# Reading a Mixed Surface: Binder Design Against a Thioesterase Family Protein

This site poses a chemical problem of mixed character. The target, a thioesterase family protein from Stappiaceae, offers an exposed strand edge running from Thr56 to Tyr66, whose backbone can pair with a strand laid beside it. On one side lies a greasy helical patch containing Phe26, Gly29 and Ile30. On the other, nonpolar residues such as Tyr58, Val114 and Pro121 sit among the basic side chains of Arg116 and Lys122. A binder has to satisfy backbone, grease and charge together.

Every structure here was modelled, and every verdict on binding comes from a computed estimate, not a measurement.

Target sequence: MSIAVSRQAFNVLPDWVDYNGHMGDFAYGIAFSRSVTALMEEIGLDESYRTENEATLYTLEMRIGYQRECHEGDTFTVGTRVLAVDVKRMHLYQEMLDESGERLAWCEQVLLHVARKSGQPKAAPFPPIVAARLEGLQRAQRDQPYPDWLNRRTGIG

The binder is a 72-residue minibinder. It began with strands and loops along the target's strand edge and one helix over the helical patch.

Starting binder sequence: GFEWRRDDLVLESITTTRYRDRRGDEVTVVRFRFRNPVSDDEEPEPVNITVRSPGGFTEDELRRFLNAVAIH

In silico complex, binder last:
Amino acid sequence: MSIAVSRQAFNVLPDWVDYNGHMGDFAYGIAFSRSVTALMEEIGLDESYRTENEATLYTLEMRIGYQRECHEGDTFTVGTRVLAVDVKRMHLYQEMLDESGERLAWCEQVLLHVARKSGQPKAAPFPPIVAARLEGLQRAQRDQPYPDWLNRRTGIG
Amino acid sequence: GFEWRRDDLVLESITTTRYRDRRGDEVTVVRFRFRNPVSDDEEPEPVNITVRSPGGFTEDELRRFLNAVAIH
């Protein structure tokens, strides 16, 4: 199965807002990060994998562009696209959309697969099944427009 | 100052840069540099997180942010 965009729904939580009810800049990052966790479940980097293999993703780069405010109780979705993959890293682009489909924010991330070897964290190749799923997701969205506000594909390689 | 660590990943510094872009908008960039605990046979993998945040972060917000984003 090829899934071009991983999607996750959210509500703006009370703990995510300031005393005026505006979602704080930090909380946008939390939502984007939780959406990476959702993608991880889709490709086989789920809790069982992480526990059994002592492995996970570390965030190497994260860039957030903030475009519109949102408020406590608002709903939004995050869509995550896989832009590029190499042996041990992935490059993601994400958009946060309100109920009307308007973009609240966007995010670019580079993440590294890290596994413990003899108790030490080391960069490690993705398992073959995970690599294949990431490659499939990248291929499925290859022809979609890359947003003009991103200077160039940031990158792997 | 502010301290953060999780597993072997240790926050080394936070750098804030404020500038005005070509459209005249004020931009704040917060950079998090970590002491690089991730080894590789050839070279260590650097870990840095950069966030464009016009308001900056309180200490509590920094901790919640890093707890959620640095390691999955």
């Amino acid at each position: 199965m090829s899934i071009a965009v991983s999607r996750q729904a959210f509500n703006v939580l009370p703990d995510w807002v300031d005393y005026n009810g505006h979602m704080g800049d930090f909380a946008y990052g939390i939502a984007f990060s939780r959406s990476v966790t959702a993608l991880m479940e889709e490709i086989g980097l789920d809790e069982s994998y992480r526990t059994e293999n002592e492995a996970t993703l570390y965030t190497l780069e994260m860039r957030i562009g903030y475009q519109r405010e949102c408020h406590e109780g608002d709903t939004f979705t995050v869509g995550t696209r896989v832009l590029a993959v190499d042996v041990k890293r992935m490059h993601l682009y994400q958009e946060m959309l309100d109920e009307s489909g308007e973009r609240l924010a966007w995010c670019e991330q580079v993440l590294l697969h890290v596994a413990r070897k003899s108790g030490q964290p080391k960069a490690a190749p993705f398992p073959p099944i995970v690599a294949a799923r990431l490659e499939g997701l990248q291929r499925a969205q290859r022809d979609q427009p890359y947003p003009d506000w991103l200077n160039r594909r940031t990158g792997i390689g | 100052g502010f301290e953060w660590r999780r597993d072997d990943l240790v926050l080394e510094s936070i750098t804030t840069t404020r500038y005005r872009d070509r459209r005249g908008d004020e931009v704040t960039v917060v950079r998090f540099r970590f002491r690089n605990p991730v080894s590789d046979d050839e070279e260590p993998e650097p870990v840095n997180i950069t966030v464009r945040s016009p308001g900056g972060f309180t200490e509590d917000e920094l901790r919640r942010f890093l707890n959620a984003v640095a390691i999955h």

## The strand edge and the binder's helix

The first variant combined R52I + E61Y. Arg52, in a binder loop, lay near the target's Ile64 and Tyr66 without a firm contact. Glu61, on the binder's helix, packed against the target's Phe26. The interface with the target after R52I + E61Y is plausibly less stable, so the working design stayed as it was. Ile52 gained backbone pairing with Ile64 and packed on Ile64, Gly65 and Trp106, while Tyr61 kept Phe26. Elsewhere, the binder's Phe65 lost Met62 and its Val69 lost Ser33. Weaker helix packing may have outweighed the new loop contacts, but the pair cannot show which mutation mattered.

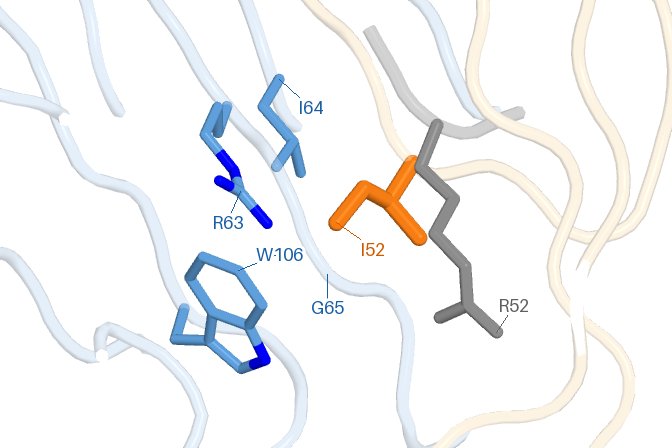
Close-up of R52I, with the old side chain in gray, the new one in orange and the target's Arg63, Ile64, Gly65 and Trp106 in blue. In every panel, a dashed line is a polar contact in that particular model; some don't hold up in repeat predictions, and the text doesn't count them.

The next variant was R64E, also on the helix. Arg64's side chain hydrogen-bonded to the backbone of the target's Asp15 and packed on Asp15 and Phe26. R64E may render the binder, relative to the working design, about equally potent at binding the target, and it was not carried forward. Glu64 lost Asp15, kept Phe26 and added Ile30. The retained nonpolar contact plausibly made up for the lost polar one.

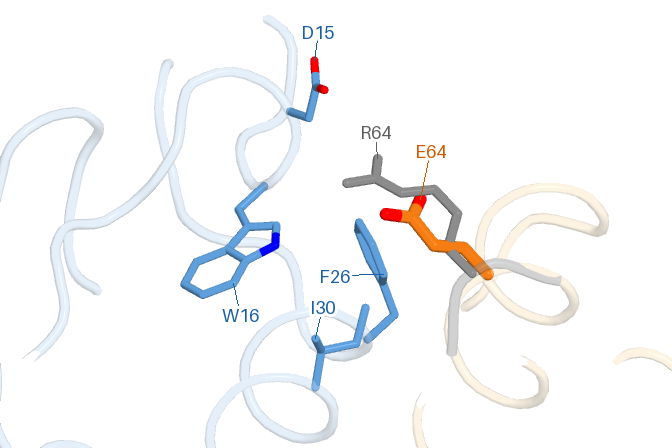
Close-up of R64E, with the target's Asp15, Trp16, Phe26 and Ile30.

## The loops facing Pro121 and Asp25

Two loop serines changed together in S39D + S53D. Ser39 paired through its backbone with the target's Ala123, and Ser53 hydrogen-bonded to and packed on the target's Asp25. Predicted outcome of S39D + S53D: it leaves the complex with the target about as it was, and the working design was kept. Asp39 came only loosely near Gln120, and Asp53 held no lasting contact, as might be expected of an acid placed beside another acid. The computed result suggests that neither serine's contact was critical.

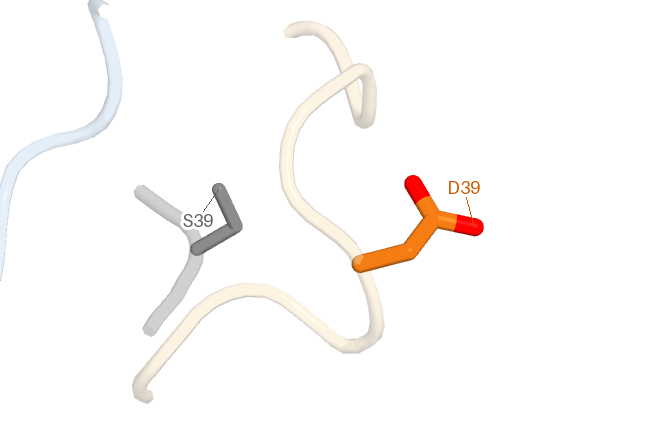
Close-up of S39D, with the old binder laid onto the new pose and no target residue close enough to be drawn.

N36F + R64A came next. Asn36, in a loop, made no steady contact with the target, while Arg64 still held Asp15 and Phe26. The interface with the target after N36F + R64A is plausibly more stable, and this variant became the working design. Phe36 packed on Tyr58, Leu112, Val114, Pro121 and Lys122; Ala64 kept only Phe26. A large aromatic side chain plausibly suits that largely nonpolar patch. Still, the two mutations arrived together, so the gain cannot be assigned to Phe36 alone.

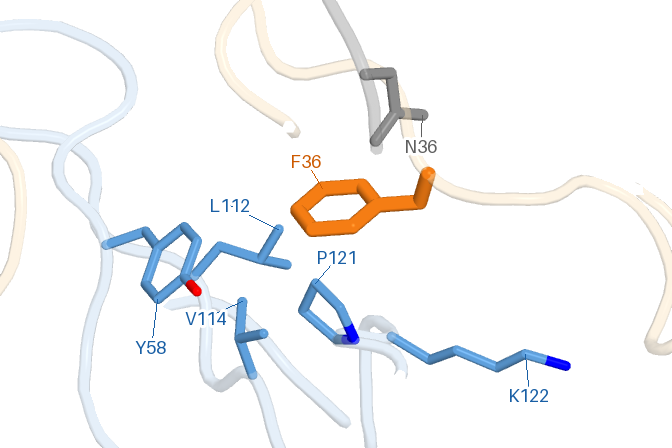
Close-up of N36F, with the old binder laid onto the new pose and the target's Tyr58, Leu112, Val114, Pro121 and Lys122.

D8L was tested alone. Asp8 had bridged to the target's Arg116 in the starting model, but in the working design it no longer made a steady contact. D8L may render the binder, relative to the working design, more potent at binding the target, and it was carried forward. The pose shifted: Leu8 packed on Pro121, the neighboring Asp7 formed a salt bridge with Arg116, and the binder's Leu9 packed on Tyr58. The likely benefit is a division of labor, with a nonpolar side chain against proline and an acid beside arginine.

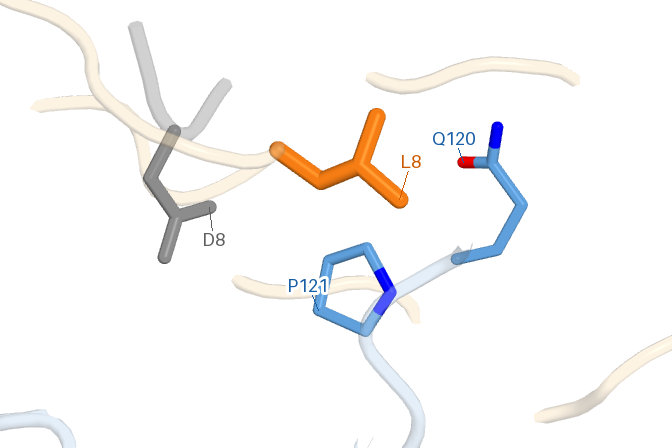
Close-up of D8L, with the old binder laid onto the new pose and the target's Gln120 and Pro121.

## The central strands around Arg63 and Trp106

L8F + V29L enlarged two nonpolar side chains. Leu8 packed on Pro121, and Val29, in a central binder strand, packed on the target's Arg63 and Trp106. Predicted outcome of L8F + V29L: it leaves the complex with the target essentially unchanged, so the working design stood. Phe8 touched Gln120 as well as Pro121, and Leu29 kept both of Val29's partners. The binder's Tyr19, however, lost its contacts with Trp106. Similar nonpolar character at both mutated positions may explain the small effect.

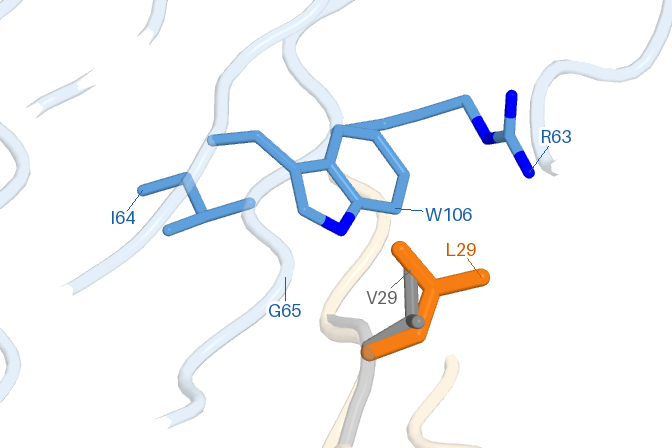
Close-up of V29L, with the target's Arg63, Ile64, Gly65 and Trp106.

Y19F + R23H + F57I touched three separate places. Tyr19 hydrogen-bonded to Trp106 and packed on Trp106 and Trp149. Arg23 formed a salt bridge with the target's Glu102 but sat near the like-charged Arg68. Phe57 packed on the target's Asp25 and Phe26. The interface with the target after Y19F + R23H + F57I is plausibly about as stable as before, and the variant was set aside. Phe19 and His23 held no steady contacts, whereas Ile57 kept Phe26. New nonpolar contacts from the binder's Leu62 to Phe26 and Phe65 to Ile30 may have compensated.

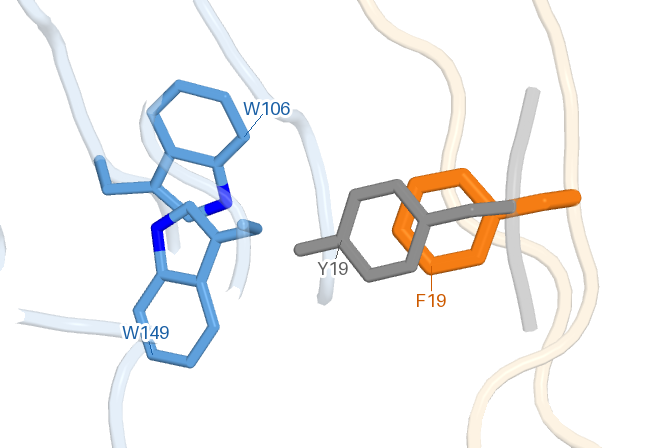
Close-up of Y19F, with the target's Trp106 and Trp149.

R31S + F32I + E61K followed. The binder's Arg31 bridged to the target's Glu61 but also crowded the like-charged Arg63. Phe32 paired through its backbone with Met62, and the binder's own Glu61 packed on Phe26. R31S + F32I + E61K may render the binder, relative to the working design, about equally potent at binding the target; the working design did not change. Ser31 hydrogen-bonded to Arg63, Ile32 kept the backbone pairing, and Lys61 kept Phe26. Losing an attraction and a repulsion together may have left little net effect.

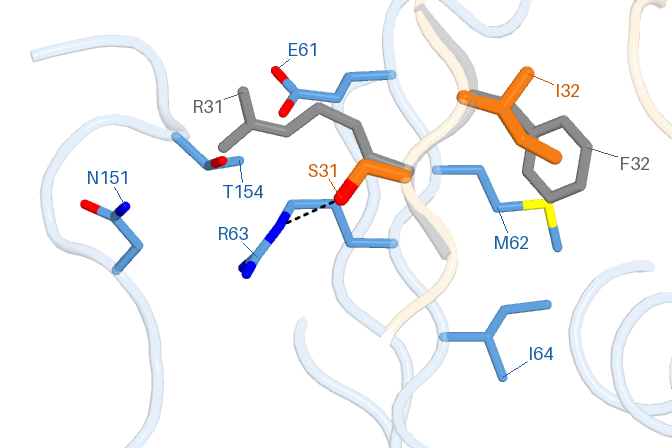
Close-up of R31S and F32I, with the target's Glu61, Met62, Arg63, Ile64, Asn151 and Thr154.

V30A + R31Q + I71V revisited this strand and the binder's tail. Val30 paired through its backbone with Ile64 and packed on Tyr66, Arg31 made the contacts just described, and Ile71 packed on Tyr58. Predicted outcome of V30A + R31Q + I71V: it leaves the complex with the target about the same, and it was not adopted. Ala30 kept the pairing but lost Tyr66, Gln31 hydrogen-bonded to the target's Glu61 and Arg63, and Val71 still packed on Tyr58. Preserved backbone pairing probably cushioned the loss of side-chain bulk.

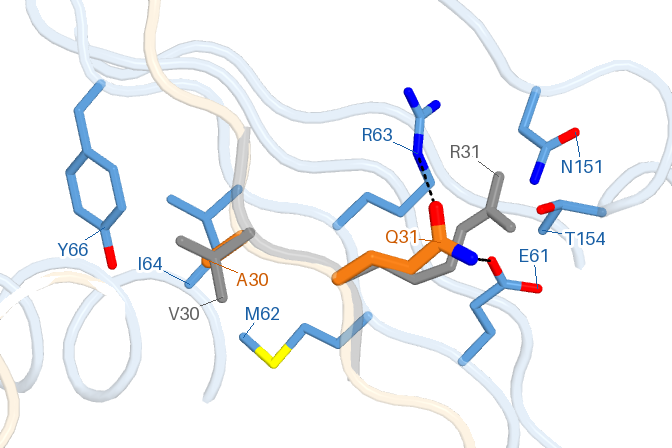
Close-up of R31Q and V30A, with the target's Glu61, Met62, Arg63, Ile64, Tyr66, Asn151 and Thr154.

## The first loop and the end of the helix

D7E + A70L paired two distant positions. Asp7 bridged to Arg116, hydrogen-bonded to Tyr58 and packed on Tyr58 and Pro121. Ala70, at the helix end, used its backbone to bond with Thr59. The interface with the target after D7E + A70L is plausibly far less stable, and the working design was retained. Glu7 held no steady contact, although it carries the same charge; its longer side chain may not suit the position. Leu70 kept the backbone pairing with Thr59 but may have contributed to the loss.

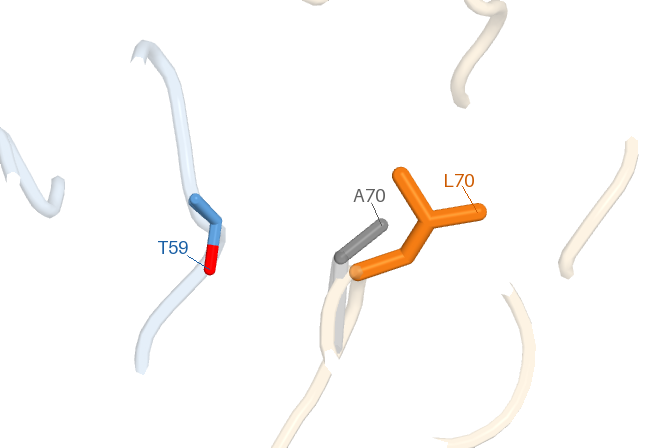
Close-up of A70L, with the target's Thr59.

D7I + V69H again altered Asp7, this time with Val69, which packed on the target's Ser33 and Met62 and made a backbone hydrogen bond to Thr59. D7I + V69H may render the binder, relative to the working design, much less potent at binding the target, and it was rejected. Ile7 packed on Tyr58 but could not bridge to Arg116. His69 gained side-chain hydrogen bonds to the backbone of Gly29 and Ile30 while keeping Val69's contacts. Losing the acid beside Arg116 is a plausible shared cause in these two variants, though each had a second mutation.

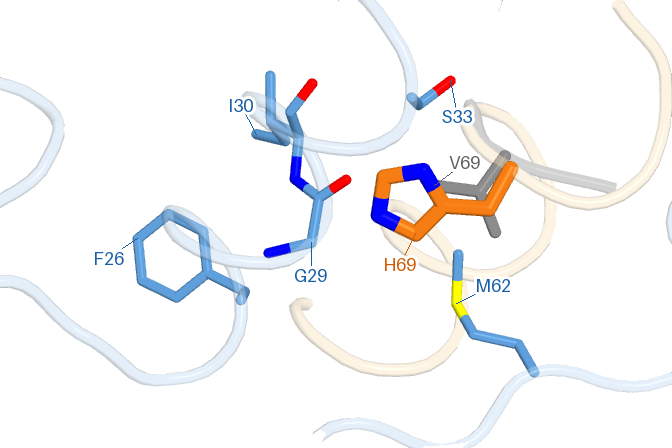
Close-up of V69H, with the target's Phe26, Gly29, Ile30, Ser33 and Met62.

## The charged rim and the outlying loops

R22M + R23N + R31I removed three positive charges. Arg22 bridged to the target's Asp148, Arg23 to Glu102 and Arg31 to Glu61. Predicted outcome of R22M + R23N + R31I: it leaves the complex with the target much as before, and the working design held. Met22 and Asn23 had no steady contacts, while Ile31 still packed on the target's Glu61 and Arg63. Salt bridges at a watery rim often add little, which may apply here.

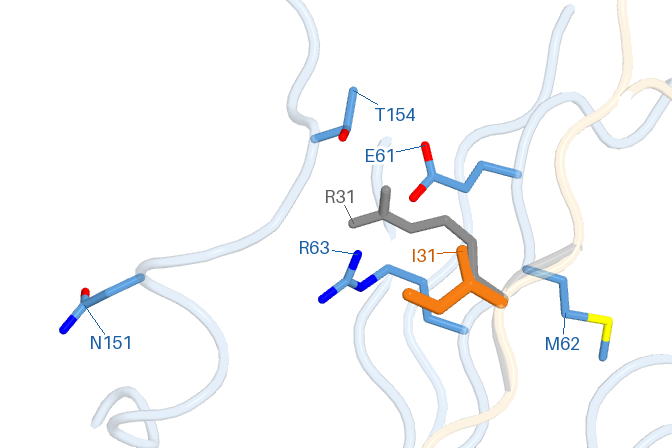
Close-up of R31I, with the target's Glu61, Met62, Arg63, Asn151 and Thr154.

D60E + E61Q + N67D stayed on the binder's helix. Asp60 and Asn67 made no steady contact, and Glu61 packed on Phe26. The interface with the target after D60E + E61Q + N67D is plausibly about as stable as before, so nothing was carried forward. Glu60 and Asp67 remained without contacts, and Gln61 still packed on Phe26, in keeping with such a small change.

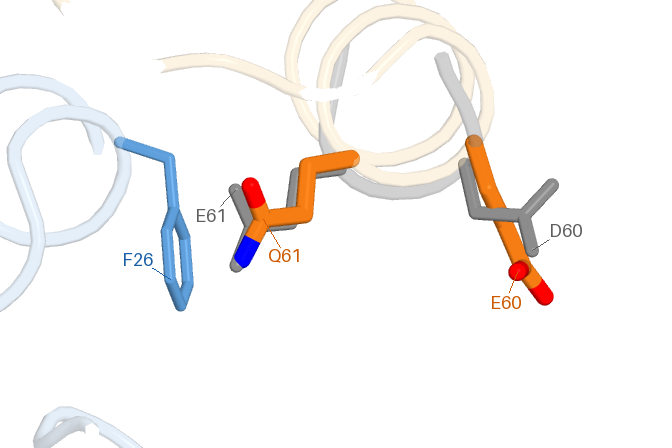
Close-up of E61Q and D60E, with the target's Phe26.

E43V was a single mutation in a loop where Glu43 had no steady contact. E43V may render the binder, relative to the working design, less potent at binding the target, and it was dropped. Val43 came only loosely near Gln120, yet the pose shifted: Leu8 lost Pro121 and Leu9 lost Tyr58. Trading a charged side chain for a greasy one may have disturbed the loop, though the contacts do not show how.

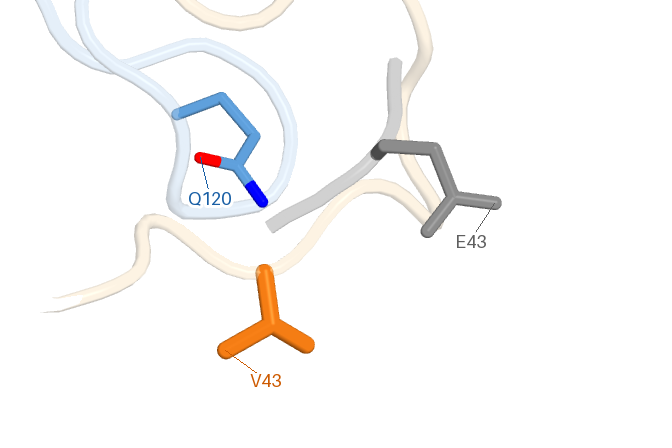
Close-up of E43V, with the old binder laid onto the new pose and the target's Gln120.

V51F, also alone, enlarged a loop residue that made no steady contact. Predicted outcome of V51F: it leaves the complex with the target nearly unchanged, and the working design remained. Phe51 also found no partner, which fits the small effect: added aromatic surface has little to offer where it meets nothing.

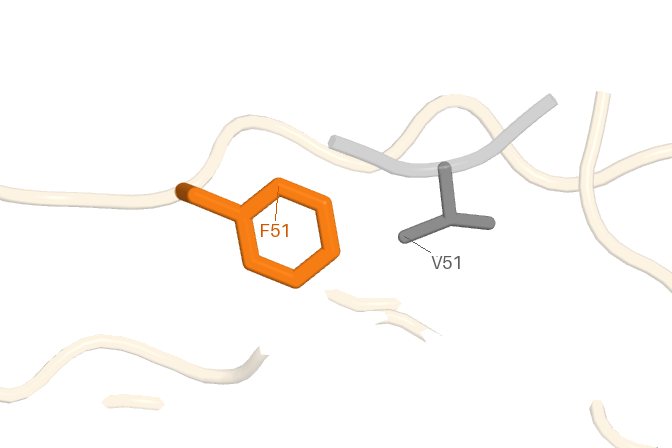
Close-up of V51F, with the old binder laid onto the new pose and no target residue close enough to be drawn.

R5S + G55A + E61Q changed a strand, a loop and the helix. Arg5 and Gly55 had no steady contacts, and the binder's Glu61 packed on Phe26. The interface with the target after R5S + G55A + E61Q is plausibly more stable, and the variant became the working design. Ser5 made no contact, Ala55 came loosely near the target's Asp25, and Gln61 kept Phe26. Ala68 gained a backbone hydrogen bond to Ser33, but that bond also appeared in both variants that altered Asp7, so it is a weak explanation. The contacts do not account for the gain.

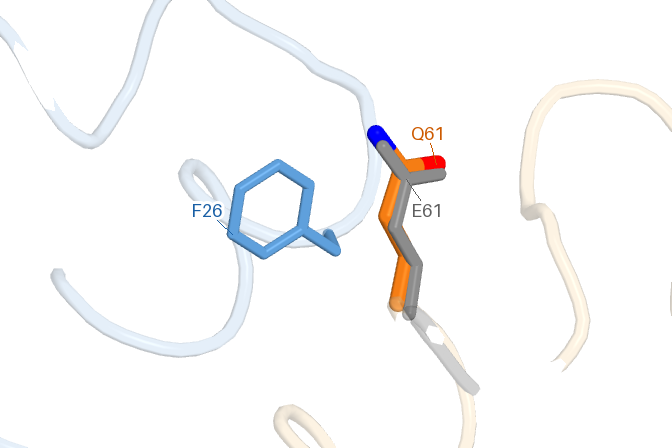
Close-up of E61Q, with the target's Phe26.

## What this target wants from a binder

The last working design was also the best overall, and its predicted binding was far better than the starting design's. It carries R5S, D8L, N36F, G55A, E61Q and R64A.

Final binder sequence: GFEWSRDLLVLESITTTRYRDRRGDEVTVVRFRFRFPVSDDEEPEPVNITVRSPAGFTEDQLRAFLNAVAIH

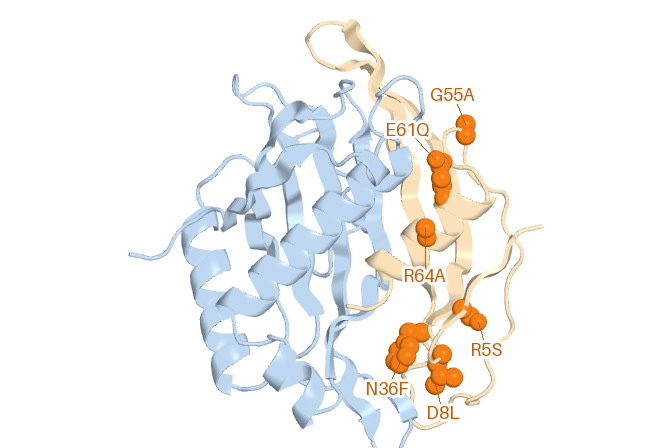
The whole final complex, with the target in pale blue, the binder in pale orange and the side chains that differ from the start as orange spheres.

The predictions favor a nonpolar side chain at position 8, against the target's Pro121: leucine has the clearest support, and phenylalanine looked similar. They favor an aromatic at position 36, over Tyr58, Leu112, Val114 and Pro121, although that mutation came with R64A. Position 7 appears to need aspartate beside Arg116; glutamate and isoleucine both accompanied large predicted losses, each with a second mutation.

Along the strand edge, backbone pairing at positions 30 and 32 persisted through side-chain changes, so modest trimming there seems tolerable. On the helix, positions 65 and 69 supply nonpolar contacts to the patch around Phe26 and Met62. Position 61 accepted lysine or glutamine without apparent harm, while tyrosine appeared only in a weaker pair. The arginines at 22, 23 and 31 look replaceable, despite their salt bridges.

The predictions advise against placing valine at position 43, even though the glutamate there touches nothing. They also caution against counting contacts as proof: some variants gained contacts and fared worse, and the final gain came with few new ones.